A protein face made of exposed strands, rich in acidic and small polar side chains, poses a chemical problem: a binder must replace the water around those groups with suitable partners while still finding something to pack against. Here the target is a cupin domain-containing protein from Actinomycetes, possibly a single domain of it, and the binder is an antibody Fv. All structures and binding effects below are computed, not measured, and may be mistaken.

Target sequence: MSTALRTASRSFVSSTATDVGLWEAHPGTDVDVESDEVFVVLTGAGSVSFEDGSSIALRPGVLVRLHEGDRTTWAVAERLRKLYIA

Starting design: VH: EVHLVESGGALVKPGGSLKLSCAASGFTFNSYSMSWVRQTPDKRLEWVATIYKGGSKTYYPDSVKGQFTISRDNAKNTLYLQMSSLKSEDTAMYYCSIFKNRRLLYWGQGTSVTVSS VL: DVLMTQTPLSLPVSLGDQASISCKSSQSLEEFKRSGYLEWYLQKPGQSPKLLVYKISNLASGVPDRFSGSGSGTDFTLKISRVEAEDLGTYYCFQSASYPLAFGGGTKLEIK

Predicted starting complex, target first:
Amino acid sequence: MSTALRTASRSFVSSTATDVGLWEAHPGTDVDVESDEVFVVLTGAGSVSFEDGSSIALRPGVLVRLHEGDRTTWAVAERLRKLYIA
Amino acid sequence: EVHLVESGGALVKPGGSLKLSCAASGFTFNSYSMSWVRQTPDKRLEWVATIYKGGSKTYYPDSVKGQFTISRDNAKNTLYLQMSSLKSEDTAMYYCSIFKNRRLLYWGQGTSVTVSS
Amino acid sequence: DVLMTQTPLSLPVSLGDQASISCKSSQSLEEFKRSGYLEWYLQKPGQSPKLLVYKISNLASGVPDRFSGSGSGTDFTLKISRVEAEDLGTYYCFQSASYPLAFGGGTKLEIK
């Protein structure tokens, strides 16, 4: 029993090579194949899980680095916002 | 200046095999993921493969999965597409492209593959 | 799979006209982790495709401001405010939100 992840983003700086902005997700789950990215959680709660079985709890102040090609599963428990650099 | 030069396109019979190459220069090849995209004679574009910069992760649509293999040799700055069991619907111009943040940033000039008896 | 439908297939215009090209997805592009991943590519006659617009509305480097992209959900539009001769070619939308990645069928912009 899962709800599709509903998301939005807003770029502060954007080019074909770089994107810096905010991403927001409402509670739900989804999968992704990541780009290179660093983000910090601003608000909300959830987790991101990786193919090797590891996961990171997402809470305000958590800093995460994602590598291009990482297969991830996102589970958002409380409306989550992150500041990202990709 | 970024250069992508595809080669190896040919006329082949159905059931045949072909390996395409894409020679890359003007950028740090091993820092970028790469894709193959084909354009069929009716001018439709189809994404057919992506290989991530580490070289170990690849993605294909179901239409070519098990039939095409994307690979790269970072020491030679070269991207490959191994095609097998070719069918007439594989007839297309094949482009390589730099893949970053889900965008196809630069495209080569293409190499033509024709599958016909 | 998320499929993309473009209309019209052919768009004859006079120079200076406004042109509008529609792209519709079979599922809302807001229902993915990568929301708003929709691009436009232009293939000019005799050339390879080039990125024109990324993430719905951002112009790629060197693209003049007479181009604009917009849309949300399933409905997306590319507009050219005043068509110039260098704008001729085939325009493709591209959903990059969900694998398999998919192009629309193309819209050929041509002078009548």
């Amino acid at each position: 029993m899962s709800t599709a992840l509903r998301t939005a983003s807003r770029s502060f700086v954007s080019s074909t090579a770089t994107d810096v902005g905010l991403w927001e997700a409402h509670p739900g789950t989804d999968v992704d194949v990541e780009s290179d990215e660093v983000f910090v959680v601003l608000t909300g709660a959830g987790s991101v899980s990786f193919e090797d079985g590891s996961s990171i709890a997402l809470r305000p102040g958590v800093l995460v680095r994602l590598h291009e090609g990482d297969r991830t599963t996102w589970a958002v428990a409380e409306r989550l916002r992150k500041l990202y650099i990709a | 200046e970024v250069h992508l030069v595809e080669s190896g396109g040919a006329l082949v019979k159905p059931g045949g095999s072909l390996k395409l190459s894409c020679a890359a220069s003007g950028f740090t090849f091993n820092s970028y993921s790469m894709s193959w995209v084909r354009q069929t004679p009716d001018k439709r574009l189809e994404w057919v493969a992506t290989i991530y910069k580490g070289g170990s992760k690849t993605y294909y649509p179901d239409s070519v999965k098990g039939q095409f293999t994307i690979s790269r040799d970072n020491a030679k700055n070269t991207l490959y597409l191994q095609m097998s069991s070719l069918k007439s619907e594989d007839t297309a111009m094949y482009y390589c492209s730099i893949f970053k943040n889900r965008r196809l940033l630069y495209w080569g000039q293409g190499t033509s593959v024709t599958v016909s008896s | 799979d998320v499929l993309m439908t473009q209309t019209p297939l052919s768009l004859p215009v006079s120079l200076g006209d406004q042109a509008s090209i529609s792209c519709k997805s079979s599922q809302s592009l807001e229902e993915f982790k990568r929301s708003g991943y929709l691009e436009w590519y232009l293939q000019k006659p005799g050339q390879s495709p080039k990125l024109l617009v990324y993430k719905i509305s951002n112009l790629a480097s060197g693209v003049p401001d007479r181009f604009s992209g917009s849309g949300s959900g399933t409905d997306f539009t590319l507009k050219i405010s005043r068509v110039e001769a260098e704008d001729l070619g085939t325009y493709y939308c591209f959903q990059s939100a969900s694998y398999p990645l998919a192009f629309g069928g193309g819209t050929k912009l041509e002078i009548k």

Binder residues are marked VH or VL, and unmarked residues belong to the target. Numbering is sequential along each chain, not an antibody scheme. Each design is built on and compared with the reference, the best design so far.

What does VL R34H, in CDR-L1, do to the starting design?

Result: Predicted binding is about the same, and the reference stays. Arginine forms a salt bridge with D32 and hydrogen bonds to S35 and the V33 backbone. Histidine instead hydrogen bonds to D32 and S35 and rests against E34, apparently an even trade.

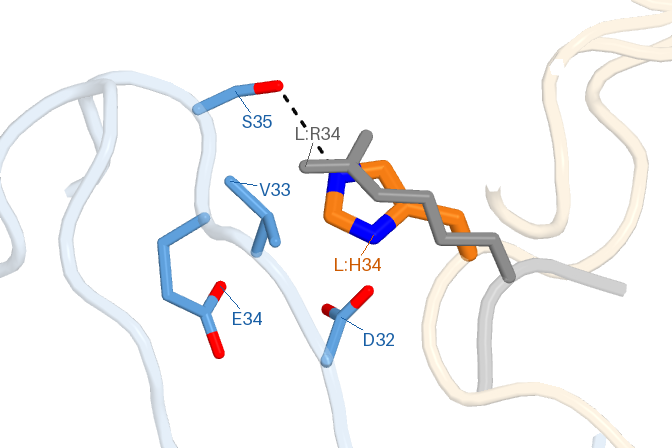
VL R34H beside target D32, V33, E34 and S35, with the old side chain gray, the new one orange and target residues blue. The close-ups each come from a single predicted structure, whose polar contacts are dashed; the discussion ignores those that don't recur across predictions.

What happens with VH Y52F in CDR-H2 and VL K33H in CDR-L1?

Result: Computed binding goes up, and both mutations enter the reference. Phenylalanine keeps tyrosine's packing on V33, E68 and G69. The lysine makes salt bridges with D32 and E34 but lies near the like-charged K82. Histidine hydrogen bonds to all three and still packs on W23 and W74. Relief of that repulsion may help, although neither mutation is tested alone.

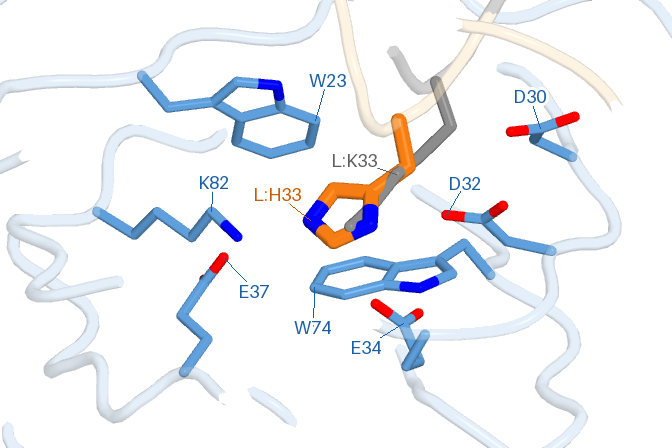
VL K33H among target W23, D30, D32, E34, W74 and K82.

How does VL H33Y fare at the same position?

Result: Predicted binding is much weaker. Tyrosine retains the tryptophan packing and the bond to K82, but merely presses against D32 and E34 where histidine hydrogen bonds to them. The larger ring probably covers these acids without satisfying them.

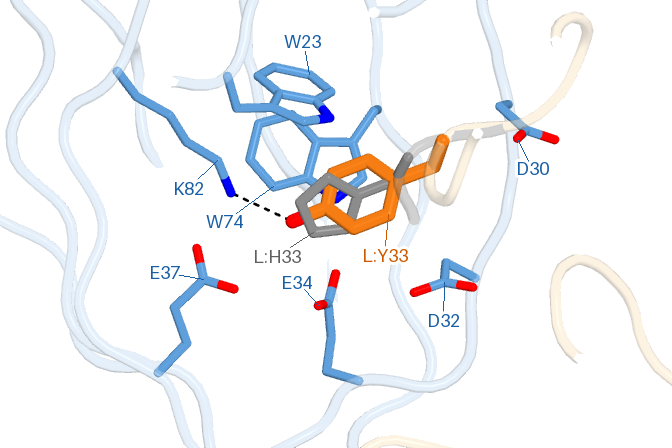
VL H33Y with target W23, D32, E34, W74 and K82.

What follows from VH R102L in CDR-H3 and VL K55R in CDR-L2?

Result: Computed binding drops sharply. Leucine gives up the arginine's salt bridge with D32 and hydrogen bond to the V33 backbone, and only grazes S35. VL R55 preserves the lysine's salt bridge with D19, trading a hydrogen bond to Y84 for one to S14. The VH change looks the likelier cause.

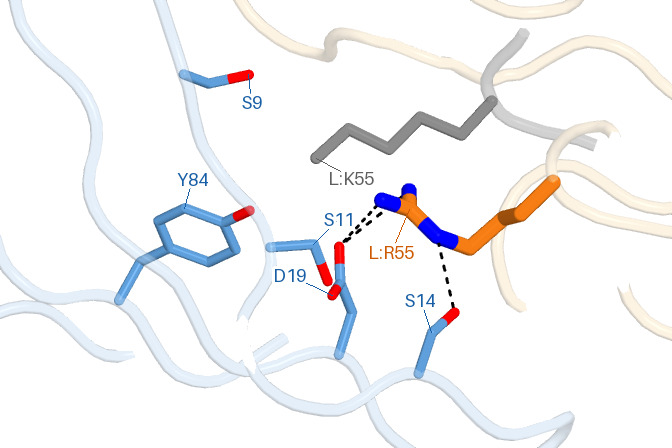
VL K55R near target S14, D19 and Y84.

What comes of VH S33R in CDR-H1 together with VL H33W?

Result: Predicted binding is far weaker, and the model cannot place the binder reliably. In the reference, the serine hydrogen bonds to E68 and the histidine links D32, E34 and K82. Both replacements are bulkier and may not fit, but the new contacts are unknown.

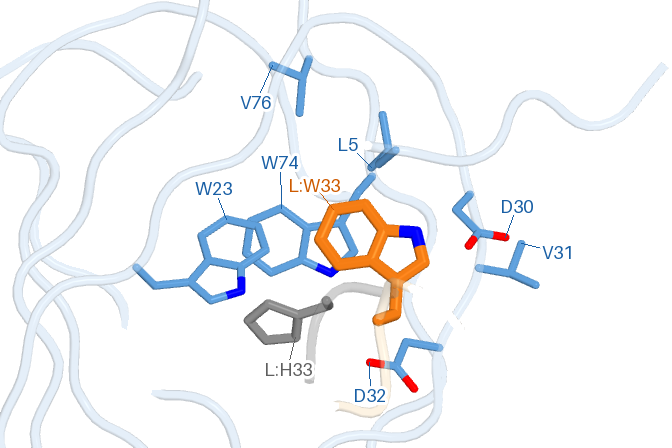
VL H33W with target L5, W23, D30, D32 and W74.

How do VH K57R in CDR-H2 and VL Y54M in the framework affect the design?

Result: Computed binding goes down. Arginine swaps the lysine's salt bridge with D70 for one with E51 and approaches the positive R71. Methionine packs on S15 and T16 but lacks tyrosine's hydrogen bonds to the S14 and S15 backbone. Either change could be responsible.

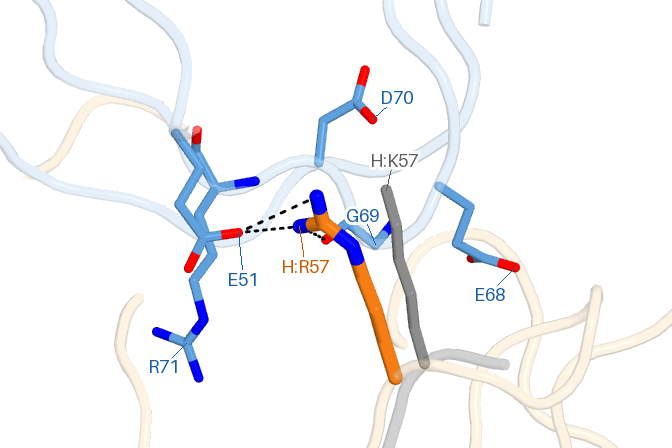
VH K57R near target E51, G69, D70 and R71.

What about VH K57S with VL K55T?

Result: This pair weakens predicted binding. Serine loses the salt bridge with D70 and scarcely reaches G69, while threonine loses both D19 and Y84. Short, neutral side chains seem unable to stand in for these long, positive ones.

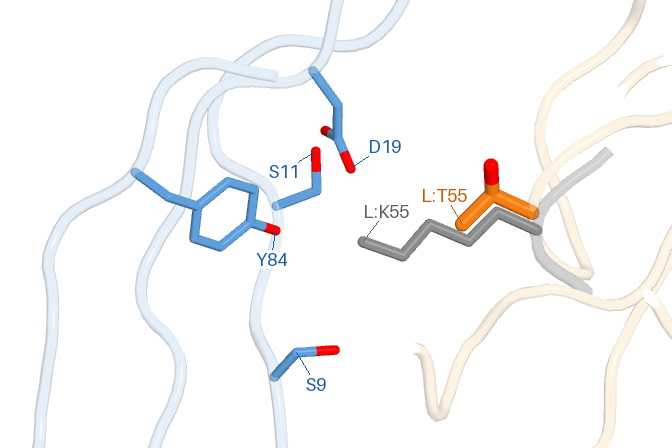
VL K55T near target S9, D19 and Y84.

What is the effect of VH N101A in CDR-H3 with VL F32Y in CDR-L1?

Result: Computed binding falls a long way. Alanine cannot make asparagine's hydrogen bond to the A17 backbone. Tyrosine keeps the main-chain bond to T7 but loses phenylalanine's packing on D30. Neighbouring VL E30 and VL H33 also lose hydrogen bonds, suggesting a disturbance along CDR-L1.

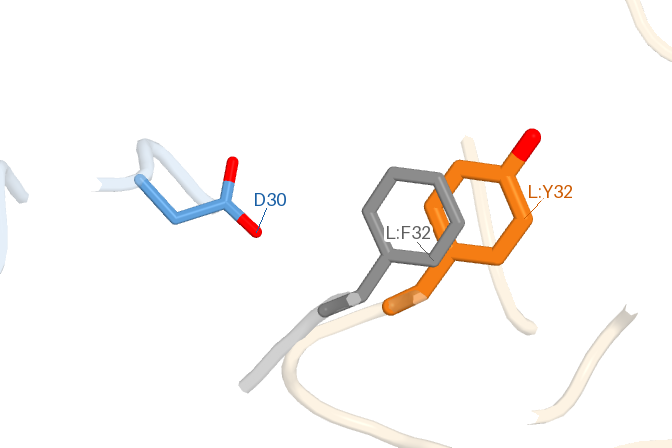
VL F32Y beside target D30.

How does the design respond to VH F99M in CDR-H3 and VL F32L?

Result: Predicted binding is weaker. VH F99 only brushes E68, and methionine has no lasting contact. Leucine holds on to T7 through its main chain but leaves D30, and VL H33 loses its bonds to E34 and K82. The phenylalanine at VL 32 may help position its neighbour, though the VH mutation could also contribute.

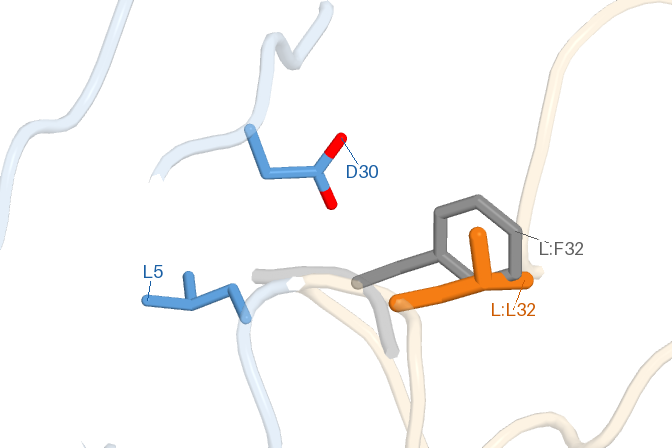
VL F32L near target L5 and D30.

What does VL Y54S do on its own?

Result: Computed binding goes down. Tyrosine lies along S14, S15 and T16 and hydrogen bonds to the backbone there, whereas serine hardly meets this stretch. A hydroxyl appears insufficient without the ring that gives it reach.

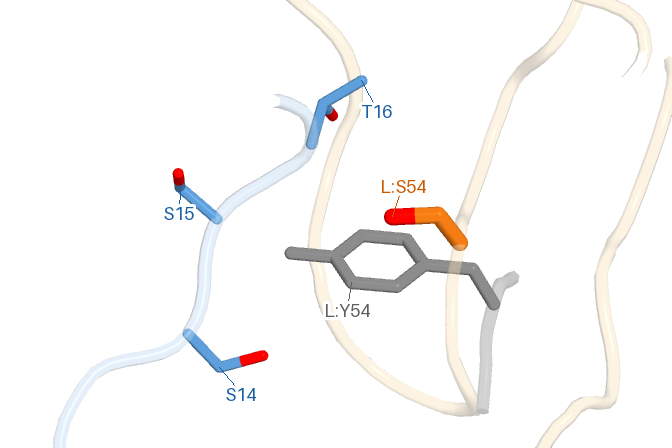
VL Y54S beside target S14, S15 and T16.

What happens with VH N101K and VL E30H, the latter in CDR-L1?

Result: Predicted binding is stronger, and this design becomes the reference. Lysine replaces the bond to the A17 backbone with packing on A17 and T18 and a bond to the A86 backbone. Histidine keeps glutamate's main-chain bonds to T7, and VL S35 gains contacts with T7 and A8. Both mutations make the binder more positive, which may suit this acidic face, but their shares cannot be separated.

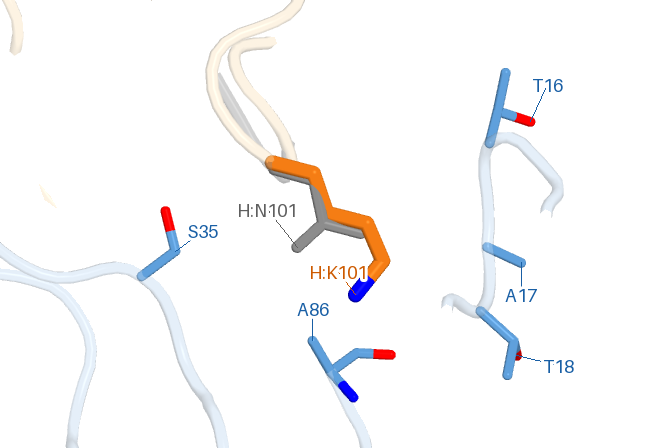
VH N101K near target A17, T18 and A86.

What follows from VH Y59F in CDR-H2 and VL R34I?

Result: Computed binding goes down steeply. Phenylalanine packs on V33 and R71 just as tyrosine does. The arginine, which in this reference forms salt bridges with E34 and E37 and bonds to the S35 backbone, gives way to an isoleucine making only glancing contact. Leaving this polar patch unpartnered is the more plausible cause.

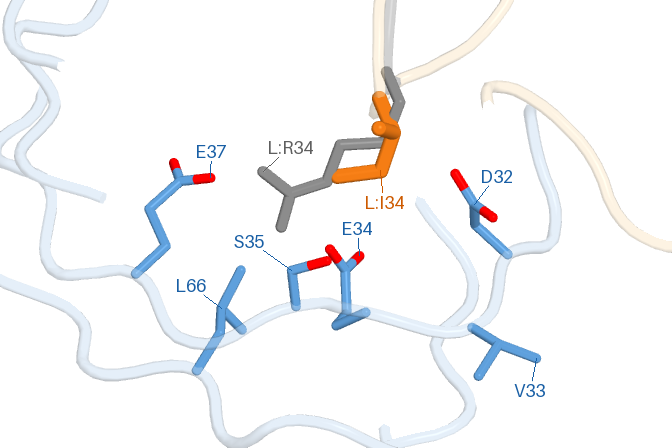
VL R34I with target D32, E34, S35 and E37.

How do VH F52V and VL Y99D, in CDR-L3, fare?

Result: The predicted binding is much weaker. Both original rings pack on V33. Valine no longer reaches it and only skims E68 and G69, while aspartate offers a charge and little contact. Together they probably uncover a useful hydrophobic spot.

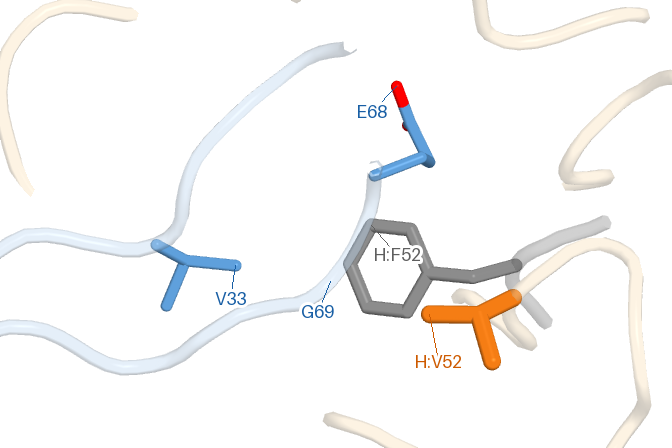
VH F52V beside target V33, E68 and G69.

What does VL R34H do in the present reference?

Result: Computed binding goes up, and the mutation is kept. Histidine replaces the salt bridges to E34 and E37 with hydrogen bonds to D32 and S35 and packing on E34, and VL H33 now packs on D32. This mutation makes no real difference in the starting design, so its value depends on the background, perhaps on the adjacent histidine.

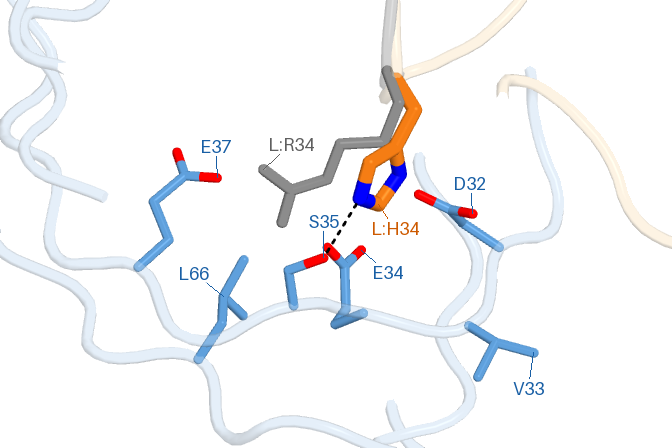
VL R34H with target D32, E34, S35 and E37.

What comes of VH R102Q with VL S35D in CDR-L1?

Result: Predicted binding is far weaker. Glutamine loses arginine's hold on D32 and the V33 backbone. Aspartate loses serine's hydrogen bonds to T7 and puts a negative charge near D19, while VL H30 and VL F32 also lose main-chain bonds to T7. Both mutations plausibly contribute.

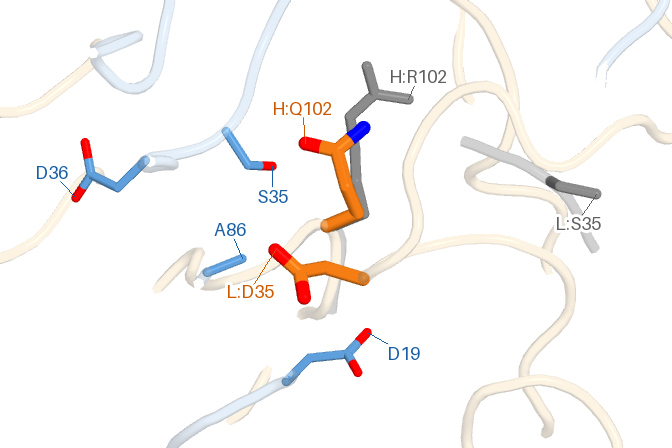
VL S35D and VH R102Q near target D19, S35, D36 and A86, with the old binder laid onto the new pose.

The best design overall carries VH Y52F and N101K with VL E30H, K33H and R34H. Its predicted binding is much stronger than that of the starting design, and its interface is modelled with confidence.

Final design: VH: EVHLVESGGALVKPGGSLKLSCAASGFTFNSYSMSWVRQTPDKRLEWVATIFKGGSKTYYPDSVKGQFTISRDNAKNTLYLQMSSLKSEDTAMYYCSIFKKRRLLYWGQGTSVTVSS VL: DVLMTQTPLSLPVSLGDQASISCKSSQSLHEFHHSGYLEWYLQKPGQSPKLLVYKISNLASGVPDRFSGSGSGTDFTLKISRVEAEDLGTYYCFQSASYPLAFGGGTKLEIK

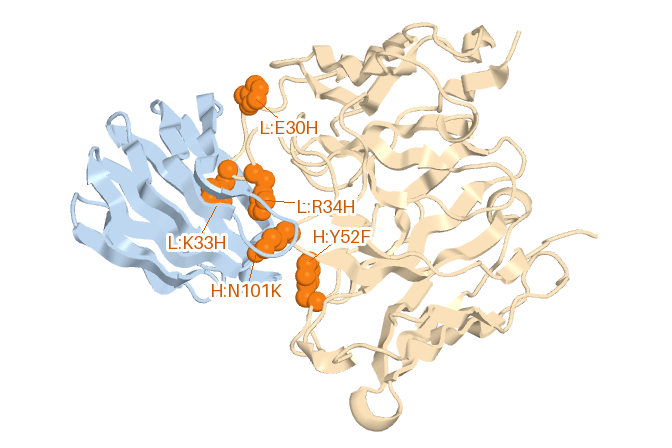
The whole final complex, with the target pale blue, the binder pale orange and side chains that differ from the start as orange spheres.

The predictions favor compact, polar rings at the acidic centre of this site: VL H33 between W23, W74, D32, E34 and K82, and beside it VL H34 bonding to D32 and S35. The rest of CDR-L1 holds T7 through main-chain bonds and the small VL S35, with VL F32 resting on D30.

Around that centre, they favor long positive side chains facing acids: VH R102 with D32, VH K57 with D70 and VL K55 with D19. Aromatic rings at VH 52, VH 59 and VL 99 cover V33, and VL Y54 supplies both packing and backbone hydrogen bonds at S14 and S15. Much of this evidence comes from paired mutations, so individual roles remain inferences.

The predictions argue against larger rings at VL 33, hydrophobic replacements for the acids' partners, shrinking the aromatic contacts, and placing like charges near D19 or R71.